A nanobody against the RNA methyltransferase TrmJ

The target is TrmJ, a tRNA (cytidine/uridine-2'-O-)-methyltransferase from Verrucomicrobiota, and the most distinctive feature of the site studied here is a lysine near the end of a helix. It carries a positive charge into the middle of the interface, directly beside an asparagine, so a binder has to deal with a charge and a polar neighbour at once. The structures and the outcomes of all the edits below are computed, not measured in any experiment.

The binder is a nanobody, a single antibody domain that mostly meets its target through three loops, CDR1, CDR2 and CDR3. Residues are numbered sequentially along each chain as shown.

Target sequence: MSFRVNIENLSVILVEPTHPGNIGATARAMANMGVTDLRLVLPEEHLSEVAVKRAAHGLDVLKNASVHDHLTDALHDLHWVGGTTARNRKAQDRTVSLPDIAQAFPDHSCRMGLLFGRESSGLSNDELALCTALIHIPTHGKATSLNLSHAVMVTLYEMSRHYQPASATHGADVGSGIATVEELAGLRQHLESVLTQTDFMKTHQETGIMKRFDDFFARAQPTEHEIRMWRGMLHRVEITIRRSLENVSKQD
Starting nanobody: QVQLQESGGGLVQAGGSLRLSCAASGSISSFVVIDWDRQAPGKQRELVATIANNSYAYYADSVKGRFTISRDNAKNTVYLQMNSLKPEDTAVYYCNARRKPGPGDTEDYWGQGTQVTVSS

In silico complex, binder last:
């Protein structure tokens, strides 16, 4: 049986939305599509009169939105993150066209997030690195980018084509064993440190090497247990490095 | 399990002021939003004011400019300062706090309410 989206485990995350009207319109689109979990990273005046008016019957989605200072906090409990990009990023294996989004779905039921960037500049490369999949929304007109709320609406519509029945499993069973974004971020930072300490990569070369690991982990979808195994291995490497440096220091 | 207790209600003459308090038995920093609602006799419960965890606030049109919502995370308390009170503000005032432990999973906590009566 092919994977189906659990609407109760679907979140929308906006990074630094600067126009309160777009935040309100996003909440309205979410309410229309039955999605209730809105997360805002450093939003502009999200409860202003403009935002509230644009939210209309989506006011509860807007009011109940969580607000975060850091993207990693907003994503910490999610297992799968689809980030939108205006560009077809040829160098990244994880890019999927929105009509084909089901090809990027996880193998197991999990907490899913859809990540949308700033109106003017979208998501940064560091923000895209936190995504499991990159979503390109094709357009056919002269304009190459969509209004933020329109991007949310068309993406939610494509997700809705894959909704599972309302009798779906409770969120407490979701992602049994699959690592969260927070757990993956911890491994990524730990790995980067060790690779730098061992001169496997030099500080100015880290972008290319870490990108390859990001692509690898996005494909692997490692379990929490596998993350712990990796971190244990890296810890053993760090101990060995420290002992080697202590021996050199004593000889000097 | 968080418990909410409202206080500060009472009888006041039109044009007067009251300050309502909503004290929580646990940390309020974990709530995404805290509301003050009110219900007058024979009427439906209505939203009065909302405060988000970043302290940005929203007010119903009927109270804008007269009421101010605020929070003190150190005391685990939310306040509603009510100025220029009118007889139509007479109602039981309720504190409501919401937590989101996961997507689509919302925990609602309600206080018992405190009576505010504004006489002519």
């Amino acid at each position: 049986m092919s994977f189906r989206v659990n609407i109760e485990n679907l979140s929308v995350i906006l990074v630094e939305p600067t126009h309160p009207g777009n935040i309100g319109a996003t909440a309205r689109a979410m309410a229309n599509m039955g999605v209730t979990d809105l997360r805002l990273v450093l939003p502009e005046e999200h409860l202003s009169e403009v935002a509230v008016k644009r939210a209309a019957h989506g006011l509860d989605v807007l009011k109940n939105a969580s607000v975060h200072d850091h993207l990693t906090d907003a994503l910490h409990d999610l297992h799968w993150v689809g980030g939108t990009t205006a560009r077809n990023r040829k160098a990244q294996d994880r890019t999927v066209s929105l009509p084909d989004i089901a090809q990027a779905f996880p193998d197991h039921s999990c907490r899913m997030g859809l990540l949308f960037g700033r109106e003017s500049s979208g998501l940064s490369n560091d923000e895209l690195a936190l995504c499991t999949a990159l979503i390109h929304i094709p357009t056919h007109g002269k304009a190459t980018s969509l209004n933020l709320s329109h991007a949310v609406m068309v993406t939610l519509y494509e997700m809705s084509r894959h909704y599972q029945p309302a009798s779906a499993t409770h969120g407490a069973d979701v992602g049994s064993g699959i690592a969260t974004v927070e757990e993956l971020a911890g491994l990524r930072q730990h790995l980067e440190s060790v690779l730098t300490q061992t001169d496997f990569m030099k500080t100015h070369q880290e972008t290319g090497i870490m990108k390859r690991f990001d692509d690898f982990f996005a494909r692997a979808q490692p379990t929490e247990h596998e993350i712990r195994m990796w971190r244990g291995m890296l810890h053993r490497v760090e101990i060995t490095i420290r002992r080697s440096l202590e021996n050199v220091s004593k000889q000097d | 399990q968080v418990q909410l207790q409202e206080s500060g209600g009472g009888l006041v003459q039109a044009g007067g002021s009251l300050r309502l308090s909503c004290a929580a038995s646990g940390s309020i920093s974990s709530f995404v939003v805290i509301d003050w609602d009110r219900q007058a006799p024979g009427k439906q419960r209505e939203l009065v004011a909302t405060i988000a965890n970043n302290s940005y606030a929203y007010y119903a049109d009927s109270v804008k400019g007269r009421f101010t919502i605020s929070r003190d995370n150190a005391k685990n308390t939310v306040y509603l300062q009510m100025n220029s009170l009118k007889p139509e503000d007479t109602a039981v005032y309720y504190c409501n706090a919401r937590r989101k432990p996961g997507p689509g999973d919302t925990e609602d906590y309600w206080g018992q309410g405190t009576q505010v009566t504004v006489s002519s």

The lysine is Lys63 of the target and the asparagine is Asn64. In the starting model, the binder's Asp35 in CDR1 forms a salt bridge with Lys63, while Val32 rests against Asn64 and Ser66. CDR2 covers a greasier patch: Tyr56 and Tyr58 both touch the target's Leu47, and Asn54 sits against Val67. In CDR3, Lys100 pairs with the target's Asp37, Arg98 hydrogen-bonds to Asn64, and Gly104 forms a backbone-to-backbone hydrogen bond with Glu8. Just outside the loops, the binder's Lys64 pairs with the target's Glu49. This design is the first reference. A mutant that scores above the reference replaces it; otherwise the reference stays.

The first mutant carries A52G, in CDR2. It scores far below the reference, which stays. Ala52 makes only slight contact with the target's His46 and Leu47, and the model no longer places Gly52 reliably. So slight a contact does not explain so large a drop; added flexibility in the loop may contribute.

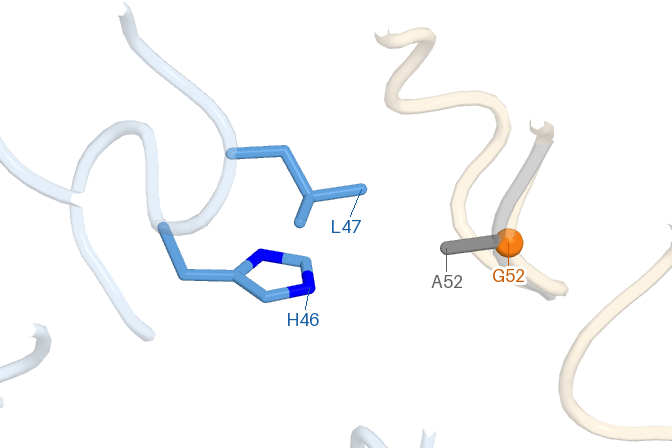
Close-up of A52G laid onto the earlier design's pose, with the old side chain gray, the new one orange and the target's His46 and Leu47 blue. Each close-up shows one of several predicted models, with close polar atoms joined by dashes; some don't hold up in repeat predictions, and the text doesn't count them.

The next mutant carries Y58S, also in CDR2. It is a far poorer predicted binder, and the reference is unchanged. Tyr58 lies against the target's Leu47 and Val52, whereas Ser58 has no dependable placement in the model. A likely reason is that serine is too small and polar to replace the broad aromatic ring over these two greasy side chains.

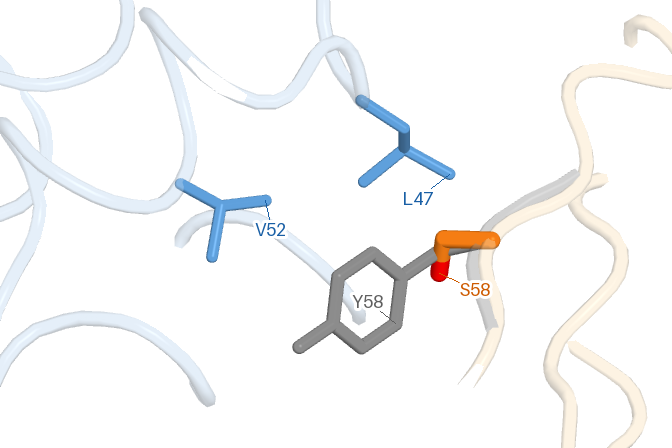
Close-up of Y58S laid onto the earlier design's pose, with the target's Leu47 and Val52 drawn.

In CDR3, the edit G104E comes next. It is predicted to be strongly deleterious, so the reference is kept. Gly104 joins its backbone to that of the target's Glu8, and no trustworthy position emerges for Glu104. The edit adds a negative charge at a position that meets an already negative residue, and repulsion probably hurts.

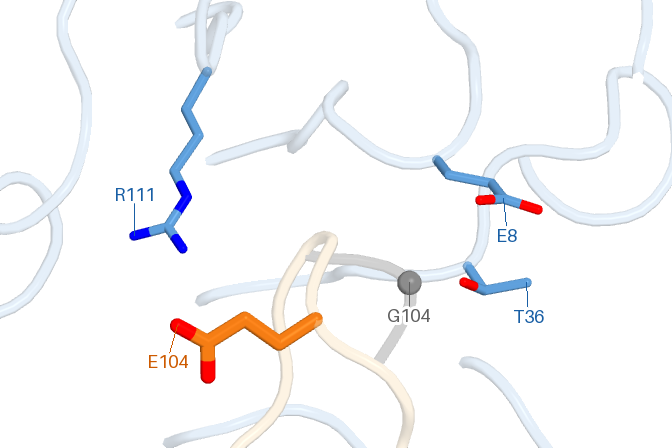
Close-up of G104E laid onto the earlier design's pose, with the target's Glu8, Thr36 and Arg111 drawn.

A52P returns to the CDR2 alanine. This mutant underperforms the reference in silico by a wide margin and is not carried forward. The light touch of Ala52 on His46 and Leu47 gives way to a proline that the model cannot place with confidence. Proline's rigid ring restricts the backbone, which may not suit the shape this loop needs.

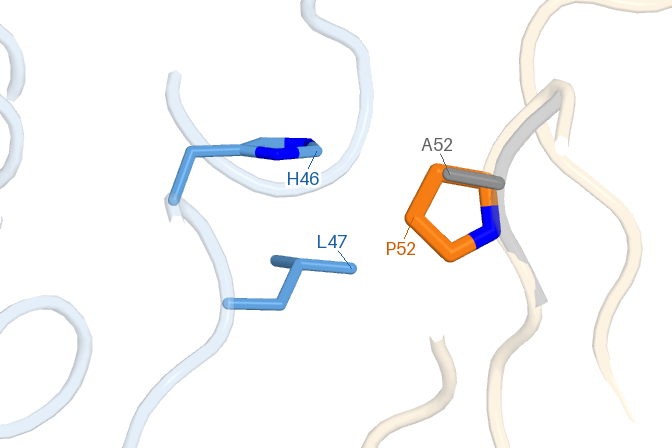
Close-up of A52P laid onto the earlier design's pose, with the target's His46 and Leu47 drawn.

One position along, the edit is N53F. It is predicted to weaken binding greatly, and the reference stands. Asn53 grazes the target's Val67; Phe53 has no reliable location. Although phenylalanine and valine are both greasy, the large ring may simply be too big for the space beside Val67.

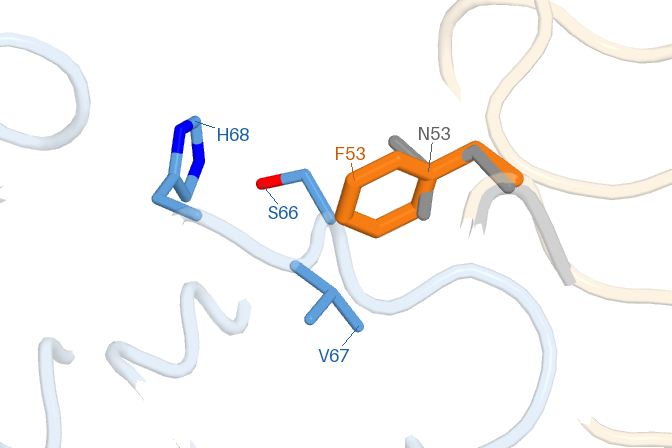
Close-up of N53F laid onto the earlier design's pose, with the target's Ser66, Val67 and His68 drawn.

The neighbouring edit, N54H, follows. The mutant scores far below the reference, which again remains. Asn54 sits against Val67, and the model gives no clear account of where His54 goes. Histidine is larger than asparagine and may fit less well, but the contacts alone do not settle the matter.

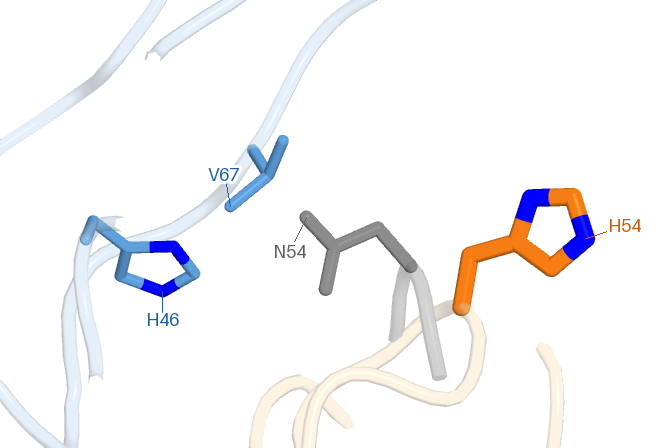
Close-up of N54H laid onto the earlier design's pose, with the target's His46 and Val67 drawn.

Y56S trades the other CDR2 tyrosine for serine. It is a better predicted binder and becomes the reference. Tyr56 spreads over the target's Glu45, Leu47 and Ser48; Ser56 keeps only Leu47, and its side chain adds a hydrogen bond to that residue's backbone. The gain suggests that a compact side chain fits better here than a bulky ring, even though it touches fewer residues.

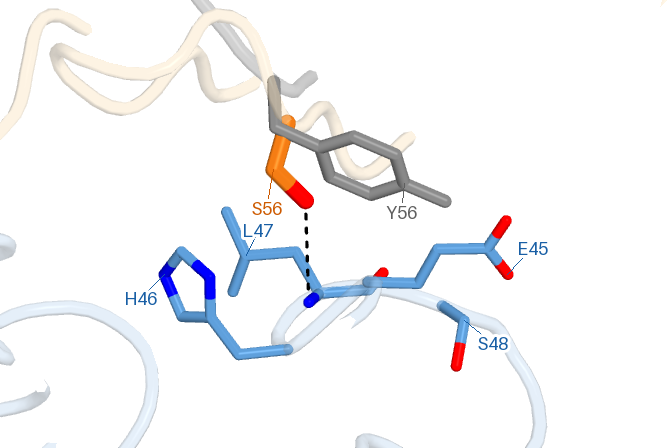
Close-up of Y56S, with the target's Glu45, His46, Leu47 and Ser48 drawn.

In CDR1, the edit V33A is made on top of Y56S. It outperforms the reference in silico and is carried forward. Val33 lightly touches Lys63 and Asn64, and Ala33 touches only Lys63. Meanwhile the adjacent Val32 gains contact with Asn64, so trimming residue 33 may let its neighbour settle more closely.

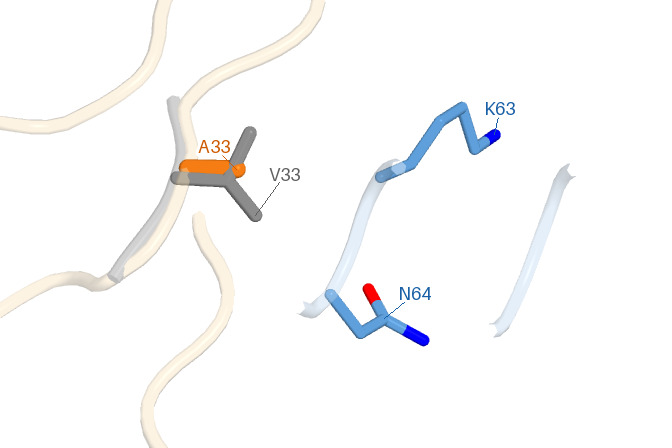
Close-up of V33A, with the target's Lys63 and Asn64 drawn.

G102S is an edit in CDR3. It is predicted to be neutral, so the reference does not change. Both Gly102 and Ser102 make only marginal contact with the target's Arg111. With so little contact before or after, a small polar side chain seems to have little to gain or lose.

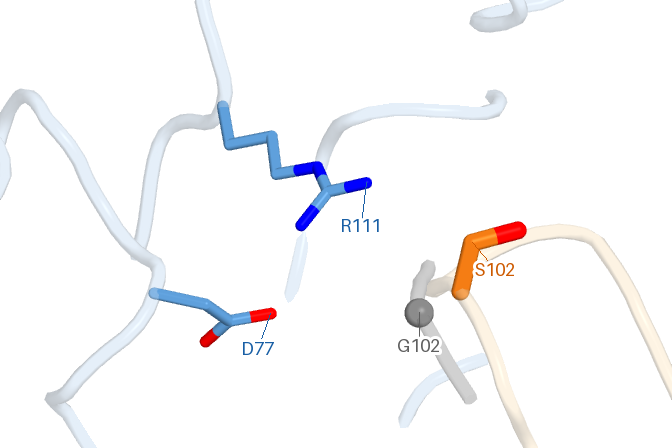
Close-up of G102S, with the target's Asp77 and Arg111 drawn.

Further along CDR3, the edit is T106L. This mutant scores far above the reference and takes its place. Thr106 has no steady contact with the target, whereas Leu106 lies against Asn64. The larger, greasier side chain probably helps by covering surface that threonine leaves untouched. The improvement comes even though Ser56 loses its hydrogen bond to the backbone of Leu47.

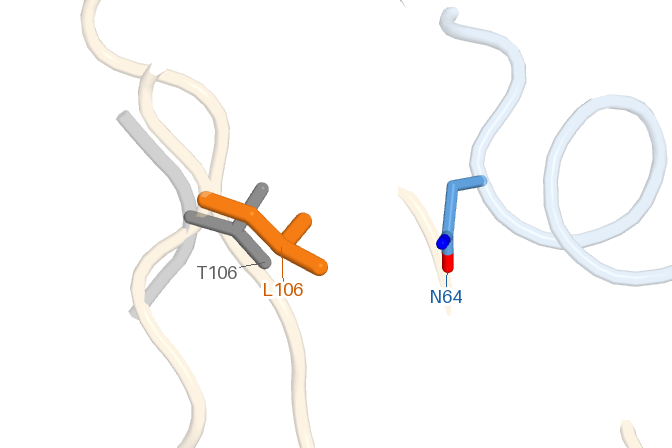
Close-up of T106L, with the target's Asn64 drawn.

A52L puts a larger side chain at the CDR2 alanine. It is predicted to weaken binding severely, and the reference holds. Leu52 itself gains little, brushing His46 and Val67. Tyr58 now reaches Leu47, and Arg98 hydrogen-bonds to the backbone of Lys63, but the losses are weighty: Val32 leaves Asn64, Asn54 leaves Val67, and the salt bridge between Asp35 and Lys63 disappears. The extra bulk probably disturbs the earlier fit.

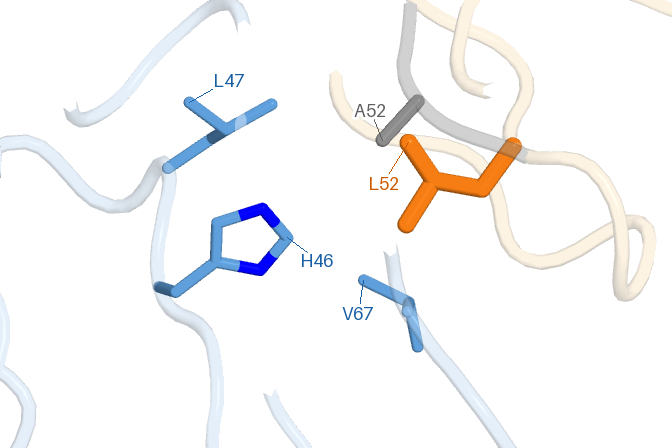
Close-up of A52L, with the target's His46, Leu47 and Val67 drawn.

S56V revisits the position that changed from tyrosine to serine. The mutant scores about level with the reference, which is retained. Ser56 touches Leu47, while Val56 touches both His46 and Leu47. Elsewhere, the binder's Thr50 gains contact with Lys63 and Asn53 with Val67. These additions bring no predicted benefit, and the contacts do not show why.

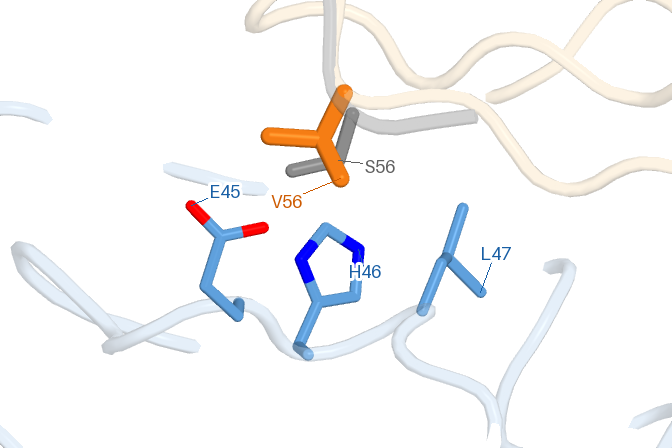
Close-up of S56V, with the target's Glu45, His46 and Leu47 drawn.

The edit N53I puts a branched, greasy side chain where the asparagine was. It is a poorer predicted binder, so the reference is unchanged. In the reference, the side chain of Asn53 hydrogen-bonds to the backbone of Val67; Ile53 gives that up and rests against Val67 instead. Ser56 regains its hydrogen bond to the backbone of Leu47, but this does not rescue the score. Losing the polar group at residue 53 is a plausible cause.

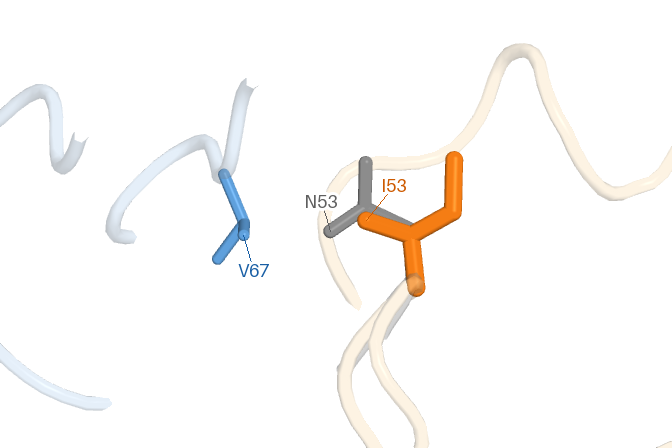
Close-up of N53I, with the target's Val67 drawn.

V32L lengthens a greasy side chain in CDR1. It scores below the reference and is not kept. Leu32 still lies against Asn64 and Ser66, as Val32 does. The binder's Leu47 moves onto Lys63, and new hydrogen bonds run from Ser56 to the backbone of the target's Leu47 and from Arg98 to the backbone of Lys63. Against that, Asp35 loses its salt bridge with Lys63, and Arg98 no longer rests against Asn64. The loss of the charge pair is a likely reason for the weaker prediction.

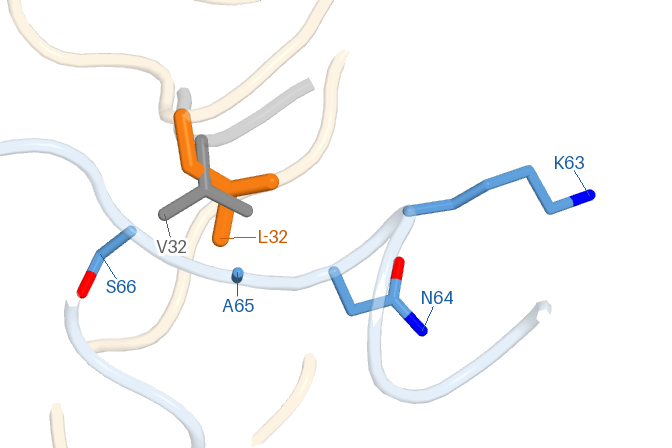
Close-up of V32L, with the target's Lys63, Asn64, Ala65 and Ser66 drawn.

The overall best is therefore the design carrying Y56S, V33A and T106L, which scores far above the start.

Final nanobody: QVQLQESGGGLVQAGGSLRLSCAASGSISSFVAIDWDRQAPGKQRELVATIANNSSAYYADSVKGRFTISRDNAKNTVYLQMNSLKPEDTAVYYCNARRKPGPGDLEDYWGQGTQVTVSS

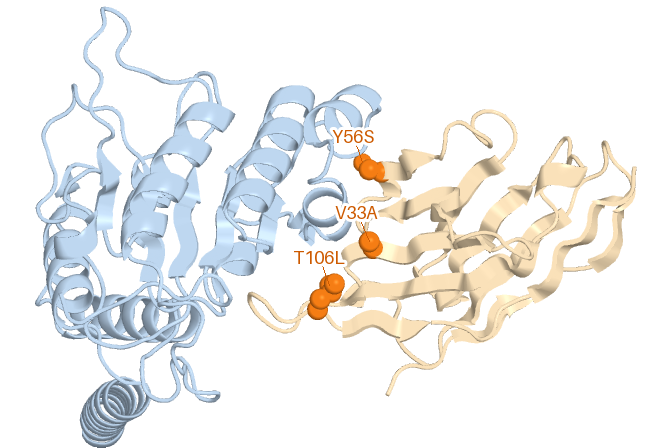
The whole final complex, with the target pale blue, the binder pale orange and the side chains that differ from the start shown as orange spheres.

What does this target want from a binder? Around Lys63 and Asn64, the predictions favor valine rather than leucine at 32, the smaller alanine at 33, and a leucine at 106 to cover Asn64. In CDR2 they favor an aromatic ring at 58 over serine, but a small side chain at 56, where serine and valine do about equally well and tyrosine does worse than serine. Residue 52 is best left as alanine, since glycine, proline and leucine all fare far worse. Asparagine is preferred at 53 over phenylalanine or isoleucine, and at 54 over histidine. In CDR3, glycine is favored at 104 over glutamate, which would add negative charge near the target's Glu8, while 102 tolerates glycine or serine.

The charge pairs deserve care too: Asp35 with Lys63, Lys64 with Glu49, and Lys100 with Asp37 all persist in the final model. None of these binder residues was itself changed, so their importance is inferred from the contacts. The predictions favor keeping them, adding greasy surface only where there is room, and avoiding bulk or extra negative charge where the fit is already close.